# Substitutions in a nanobody designed against YoeB

The target is the putative mRNA interferase YoeB from Bacteroidota: MYEVVLSKEAIEDYRELKHSHNAAFTKRIDRMLHQLEDTPTQGIGQPEPLKHQRSGYWSRRIDRPNRLVYRIDDETMTVRVESLIGHYED

The starting nanobody, numbered sequentially along its chain like the target, is: QVQLVEYGGGSVQAGGYLRLSCVASGSIDSFFVIGWYRQAPGKERELVASISTGVLTKYADSVKGRFTISRDNAKNTVYLQMNSLKPEDTAVYYCAAKELPGRGFDYWGQGTQVTVSS

Computed backbone of the complex, before any changes:
Amino acid sequence: MYEVVLSKEAIEDYRELKHSHNAAFTKRIDRMLHQLEDTPTQGIGQPEPLKHQRSGYWSRRIDRPNRLVYRIDDETMTVRVESLIGHYED
Amino acid sequence: QVQLVEYGGGSVQAGGYLRLSCVASGSIDSFFVIGWYRQAPGKERELVASISTGVLTKYADSVKGRFTISRDNAKNTVYLQMNSLKPEDTAVYYCAAKELPGRGFDYWGQGTQVTVSS
């Protein structure tokens, strides 16, 4: 099992999305986060590794404007979530 | 501040049943996970069952098929139905919740005693 740790930005994003969206949307986010604890490279939202300046990071699609961006550290068995709101590339 | 209060503990003979309730002072939709831990005398506290906002459930192997966790968001309440109780289920049962993934649970009730006699 991986320990999922949210950055300060990711905590703020998570709380904002849960506050501003309906129950179905927030269930989807929580499902993604639970999957990171178990299978960080598989699950909903089309998990994919990022390239170029973001090499070493992963992304899952929350909705059209928002992505779950995270890094997997197998040495510490930790998934570090960096952000949930917005895109980092076009 | 969120408060959790457990109800429904008591004494019952083996083979019996109990239903525990955990009532939250705020909306249980705000929690990432809410659930039940138990601690028998001289033992470490262990997870019994948990439920997420997405209604994903987890159970300890020792209670699978006998215990069922459920939630009623309108009442801000989480239930633990305990069937086919065994003396080994004797413990203090705690409701616990966390707002974020990772780390331990942030909010704990004071606990309710469950005693199962032969």

Nothing here has been assayed: all structures and all effects on binding are a model's predictions.

## S52Y

The S52Y mutant, altered in CDR2, underperforms the starting design in silico by a wide margin. In the starting complex, the nanobody's S52 rests against H34 on a target helix. With tyrosine in its place, the model cannot position the nanobody reliably, so no new contacts can be described. A plausible inference is that the space beside the histidine accommodates a compact side chain but not a phenol ring. The starting design remains the running best.

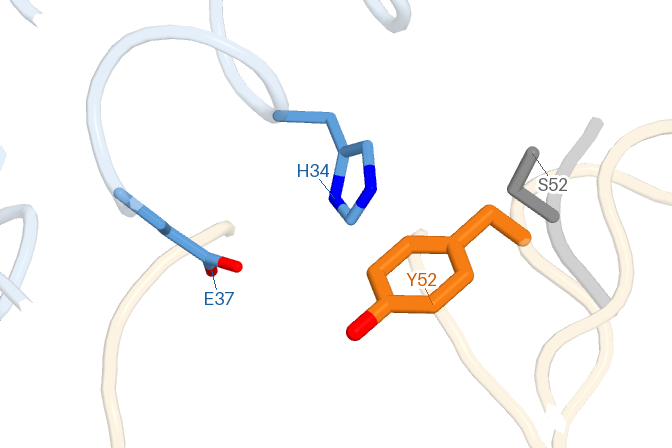
S52Y is shown near target H34 and E37, with the old side chain in gray, the new one in orange and the target's residues in blue. Throughout, dashed lines are the polar contacts of just the one model drawn; the text counts only contacts that most of the models share.

## F32L and L56M

Combining F32L in CDR1 with L56M in CDR2 gives a mutant that greatly underperforms the running best in silico. The original F32 lies across target D30, L33 and H34, while L56 also leans on H34. The mutant has no dependable bound arrangement. Both substitutions preserve hydrophobicity but alter shape: leucine lacks the broad, flat face of phenylalanine, and methionine is longer and more flexible than leucine. This comparison cannot apportion the loss between them, and neither is retained.

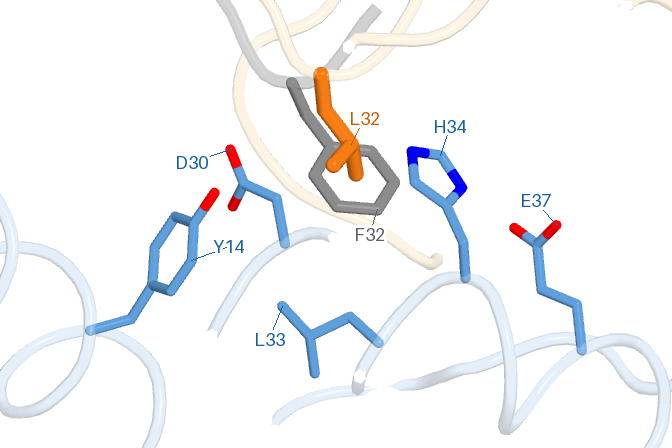
F32L is drawn with target Y14, D30, L33, H34 and E37.

## S30R and L56T

With S30R in CDR1 and L56T in CDR2, the nanobody outperforms the running best in silico. Position 30 only grazes target K18, whether it holds serine or arginine. At position 56, threonine gives up the contact that leucine made with target H34 and finds no consistent partner. These contacts do not explain the gain, although they suggest that a leucine against H34 is dispensable here. Both substitutions are carried forward in the new running best.

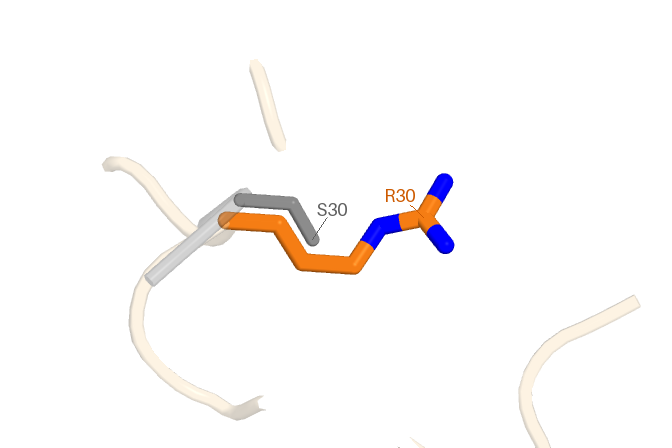
S30R is shown with no target residue near enough to be drawn.

## F32Y and L100N

The mutant carrying F32Y and the CDR3 substitution L100N underperforms the running best in silico. Y32 covers target D30, L33 and H34, as phenylalanine did. L100 lay against both I11 and Y14 of the target, whereas N100 retains only Y14.

The nanobody also shifts. Its P101 leaves target V4 and picks up Y14, and the backbone hydrogen bond between its G102 and V4 is lost. Nanobody E99 gains a backbone hydrogen bond to target K18, but R103 approaches the similarly charged target R15. A polar amide may be a poor partner for I11, loosening the hold of CDR3, though the added hydroxyl at position 32 could also contribute. Both substitutions are discarded.

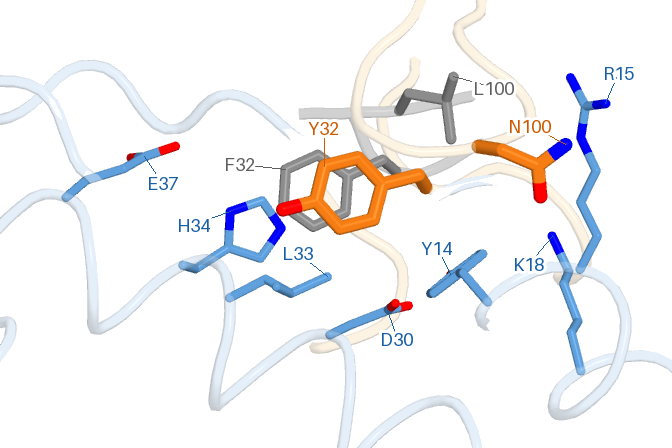
F32Y and L100N appear with target Y14, R15, K18, D30, L33, H34 and E37.

## F32I and K58N

Pairing F32I with K58N in CDR2 yields a mutant that underperforms severely in silico. In the running best, F32 spans target D30, L33 and H34, and K58 forms a salt bridge with target E37. No credible docking emerges for the mutant. Branched isoleucine is unlikely to reproduce the ring's coverage, and neutral asparagine cannot form the ion pair. Either change could matter, and the running best is unchanged.

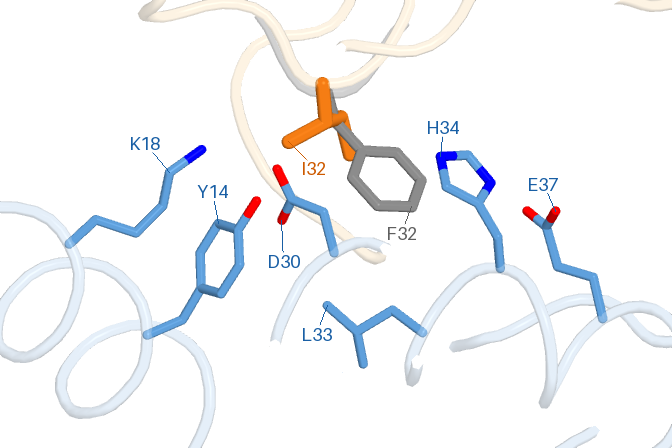
F32I, with the mutant superimposed on the earlier design's pose, is shown among target Y14, K18, D30, L33, H34 and E37.

## F32K and T53F

In silico, the combination of F32K with T53F in CDR2 underperforms the running best. K32 touches target D30 and forms a salt bridge with it, but abandons L33 and H34. F53 gives up threonine's hydrogen bond to D30 and instead lies across target D30, L33, H34 and E37, taking over the surface formerly covered by F32.

The nanobody moves with this exchange. Its S52 trades contact with target H34 for a hydrogen bond to E37, while its V55 reaches H34 and its T56 reaches target M1. In CDR3, P101 loses target L33 and G102 loses its backbone bond to target V4. The relocated ring may explain why a defined complex survives without F32, apparently at the expense of the CDR3 fit. The pair is not kept.

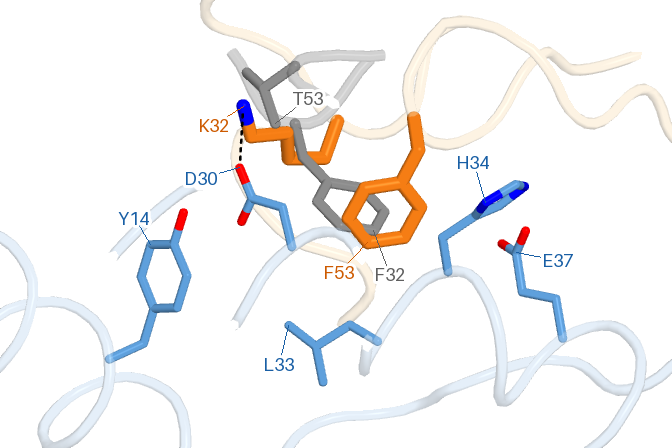
F32K and T53F are displayed alongside target Y14, D30, L33, H34 and E37.

## P101G

The single CDR3 substitution P101G causes the nanobody to underperform the running best drastically in silico. P101 nestles among target V4 and L6, on a strand, and L33, on a helix. With glycine, the placement of the nanobody becomes uncertain. Proline offers a nonpolar ring and restricts the backbone, whereas glycine does neither, so the loss probably reflects a vacated hydrophobic site, a looser loop, or both. Proline is retained.

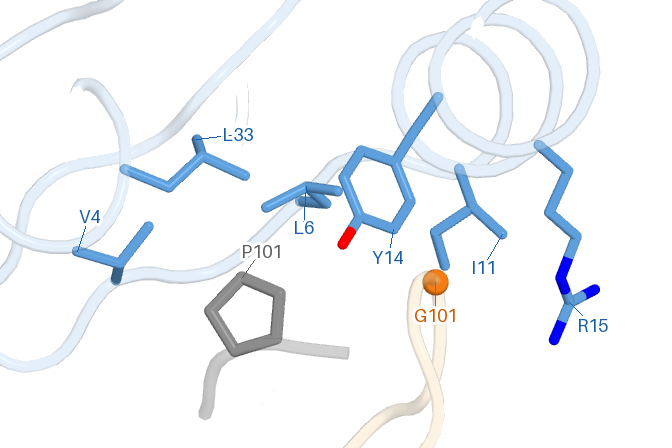
P101G is overlaid on the earlier design's pose, with target V4, L6, I11, Y14, R15 and L33.

## S52R and G102Y

A mutant bearing S52R and G102Y also underperforms heavily in silico. In the running best, S52 adjoins target H34, and G102 of CDR3 makes a backbone-to-backbone hydrogen bond with target V4. The model settles on no trustworthy complex for the mutant. Each substitution puts a large side chain where a very small one approached the target, so crowding is conceivable at either site. Neither is carried forward.

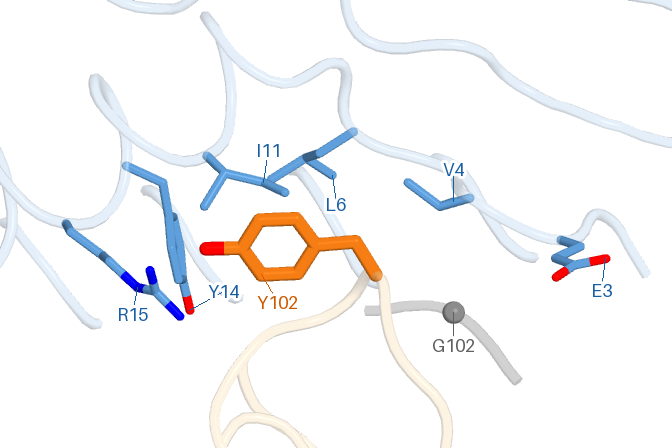
G102Y, placed on the earlier design's pose, is shown with target E3, V4, L6, I11, Y14 and R15.

## F32L and S52D

Together, F32L and S52D make a mutant that underperforms the running best by a large margin in silico. F32 and S52 both contacted target H34, with F32 extending to D30 and L33, and their replacement leaves no well-defined binding mode. Besides removing the ring, the mutant brings a carboxylate toward a helix that already presents acidic D30 and E37. Repulsion is possible, but cannot be separated from the effect of the leucine. The running best stands.

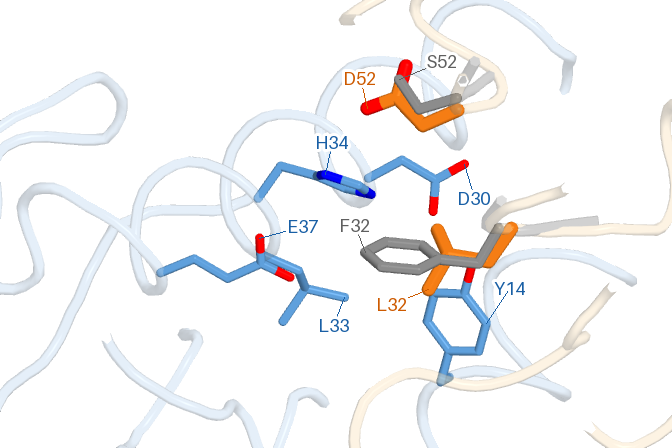
F32L and S52D are drawn near target Y14, D30, L33, H34 and E37.

## T53N and R103K

The mutant with T53N in CDR2 and R103K in CDR3 outperforms the running best in silico. N53 preserves threonine's hydrogen bond to target D30 and also fits more closely against that residue. K103 lies against target E3, as arginine did, keeping a positive charge beside the acidic side chain. An amide is a suitable hydrogen-bond donor for aspartate, and the added contact may help, but neither substitution is tested alone. Both enter the running best.

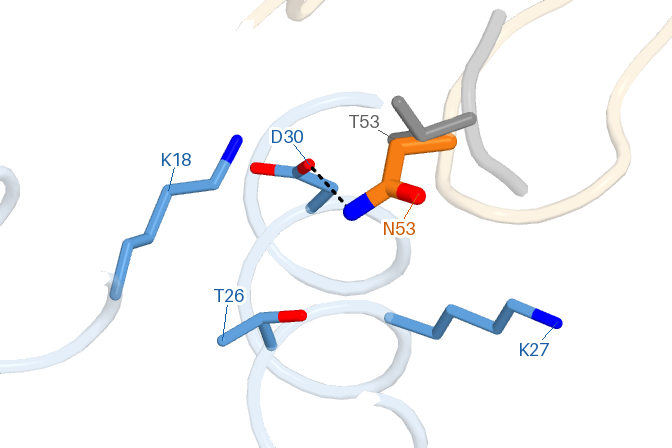
T53N is shown with target K18, T26, K27 and D30.

## R30L and P101V

When R30L accompanies P101V, the mutant underperforms sharply in silico. R30 had only a glancing contact with target K18, whereas P101 was seated among target V4, L6 and L33. The mutant cannot be docked with any certainty. Valine is nonpolar but lacks proline's ring and backbone constraint. Given the outcome with glycine, position 101 is the likelier source of the loss, although R30L may contribute. Both substitutions are dropped.

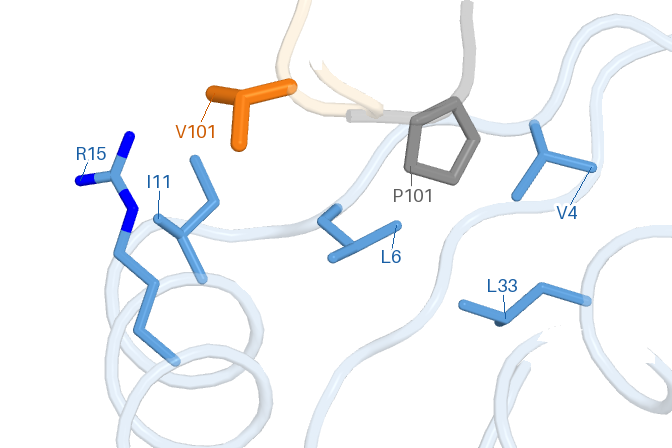
P101V is superimposed on the earlier design's pose, beside target V4, L6, I11, R15 and L33.

## F32L

On its own, F32L greatly underperforms the running best in silico. The phenylalanine's contacts with target D30, L33 and H34 give way to an unresolved binding mode. This mutant isolates a substitution previously seen only in pairs, and shows that it suffices for a large predicted loss in the present background. Hydrophobicity alone seems inadequate for this surface, and F32 stays.

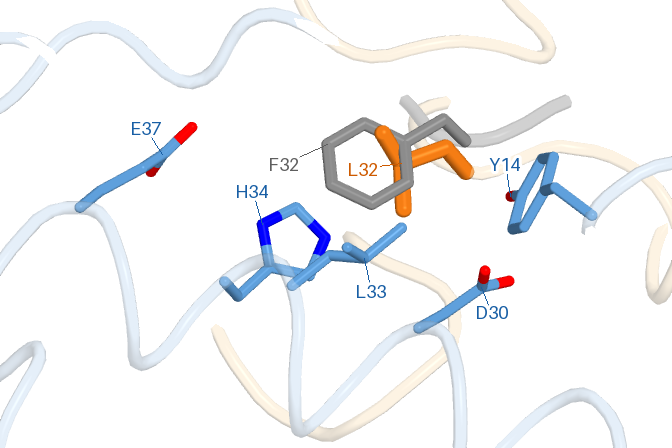
F32L is pictured with target Y14, D30, L33, H34 and E37.

## F32V

Valine at the same position, F32V, likewise underperforms markedly in silico. Where F32 bridged target D30, L33 and H34, the shorter side chain supports no reliable complex. Leucine, isoleucine and valine have now all given this result, whereas a defined complex persists with Y32, or with K32 accompanied by F53. The pattern suggests that this target patch needs an aromatic ring, best supplied from position 32. The running best keeps phenylalanine.

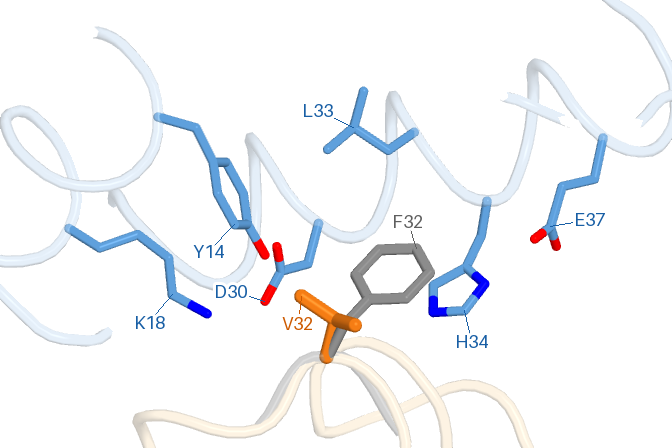
F32V, laid over the earlier design's pose, appears with target Y14, K18, D30, L33, H34 and E37.

## S52P

The S52P mutant outperforms the running best in silico by a wide margin. Proline contacts target H34 just as serine did, and the other differences arise elsewhere. Nanobody V55 now also meets H34, and E99 gains a backbone hydrogen bond to target Y14. Against these gains, K58 loses its salt bridge with target E37, and framework R71 comes near the like charge of target K27.

Proline is compact and nonpolar, and may hold CDR2 in a shape that fits the helix more closely. The improvement also indicates that the salt bridge to E37 is not essential in this background. S52P is adopted into the running best.

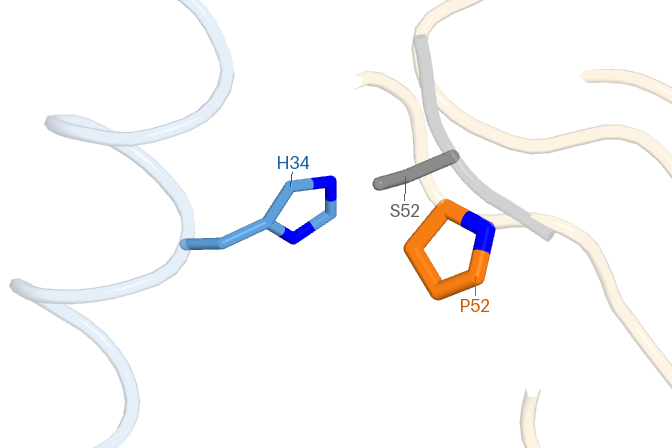
S52P is shown beside target H34.

## G54H

Introducing G54H into CDR2 gives a mutant that underperforms the running best badly in silico. G54 only skims target K27 and R31, whereas histidine presses against K27 and D30. Meanwhile, nanobody N53 loses its close fit against D30, and R30 loses a backbone hydrogen bond to target K18. R71 moves away from target K27, but any electrostatic relief is evidently insufficient. The imidazole may displace better contacts, or the loop may need a backbone conformation that favors glycine. G54 is retained.

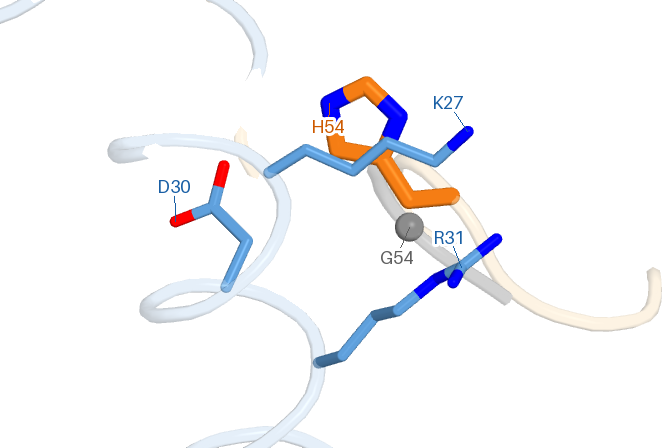
G54H is drawn with target K27, D30 and R31.

## P52N and G102K

The mutant combining P52N with G102K strongly underperforms the running best in silico. N52 still touches target H34, and position 102 has only marginal contact with target V4, both before and after. Nanobody P101 even gains contact with target Y14. The contacts therefore do not account for the loss. Removing proline's constraint or glycine's conformational freedom could alter the loops, but the two effects are not separated. Neither substitution is kept.

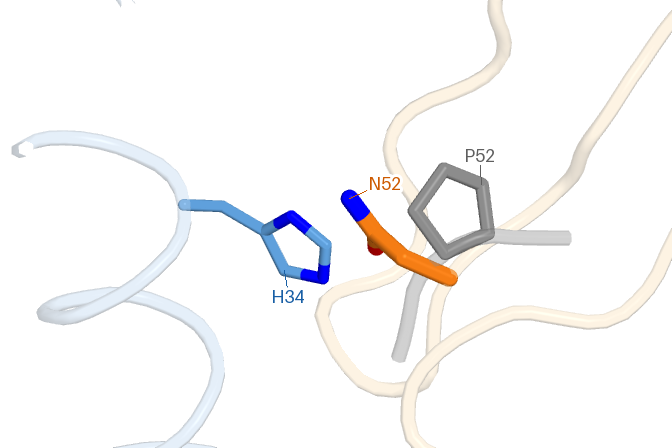
P52N is displayed next to target H34.

## The resulting design and the preferences of YoeB

The best design overall carries S30R, S52P, T53N, L56T and R103K. It far outperforms the starting nanobody in silico, and its interface is predicted with confidence.

Its sequence is: QVQLVEYGGGSVQAGGYLRLSCVASGSIDRFFVIGWYRQAPGKERELVASIPNGVTTKYADSVKGRFTISRDNAKNTVYLQMNSLKPEDTAVYYCAAKELPGKGFDYWGQGTQVTVSS

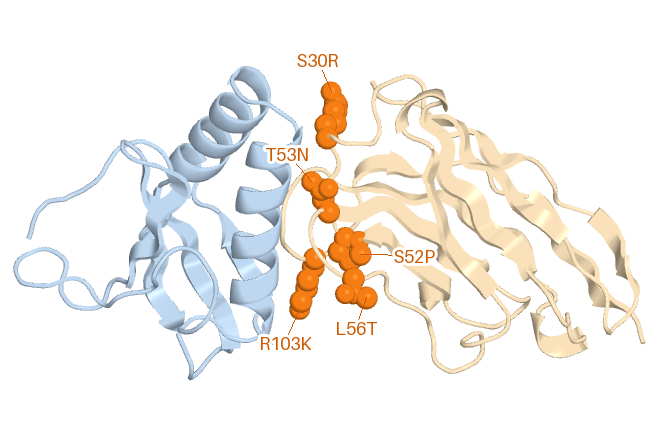
The whole final complex is shown with the target in pale blue, the nanobody in pale orange and the side chains that differ from the start as orange spheres.

The predictions favor a binder that grips both the target helix bearing D30, L33 and H34 and the adjacent hydrophobic surface. On the helix, they favor an aromatic ring at nanobody position 32, where phenylalanine covers all three residues and makes a backbone hydrogen bond to H34. In CDR2, they favor compact, rigid P52 against target H34, a hydrogen-bond donor such as N53 at target D30, and glycine at position 54. Nanobody V55 adds contact with target R31 and H34.

In CDR3, the favored arrangement places P101 among target V4, L6 and L33, with nonpolar L100 against target I11 and Y14. Complementary charges flank these residues, with nanobody E99 paired to target R15 and K103 beside target E3. The support for R30, N53, T56, L100, G102 and K103 comes from paired substitutions, so their individual contributions remain uncertain.

The predictions disfavor aliphatic replacements for F32, removal of P101, and bulk at positions 52 and 54. More tentatively, they disfavor charge at 52, a polar residue at 100 and large side chains at 102. Preserving the aromatic and proline contacts and the fit of the loops appears to matter more for predicted binding than keeping every peripheral salt bridge.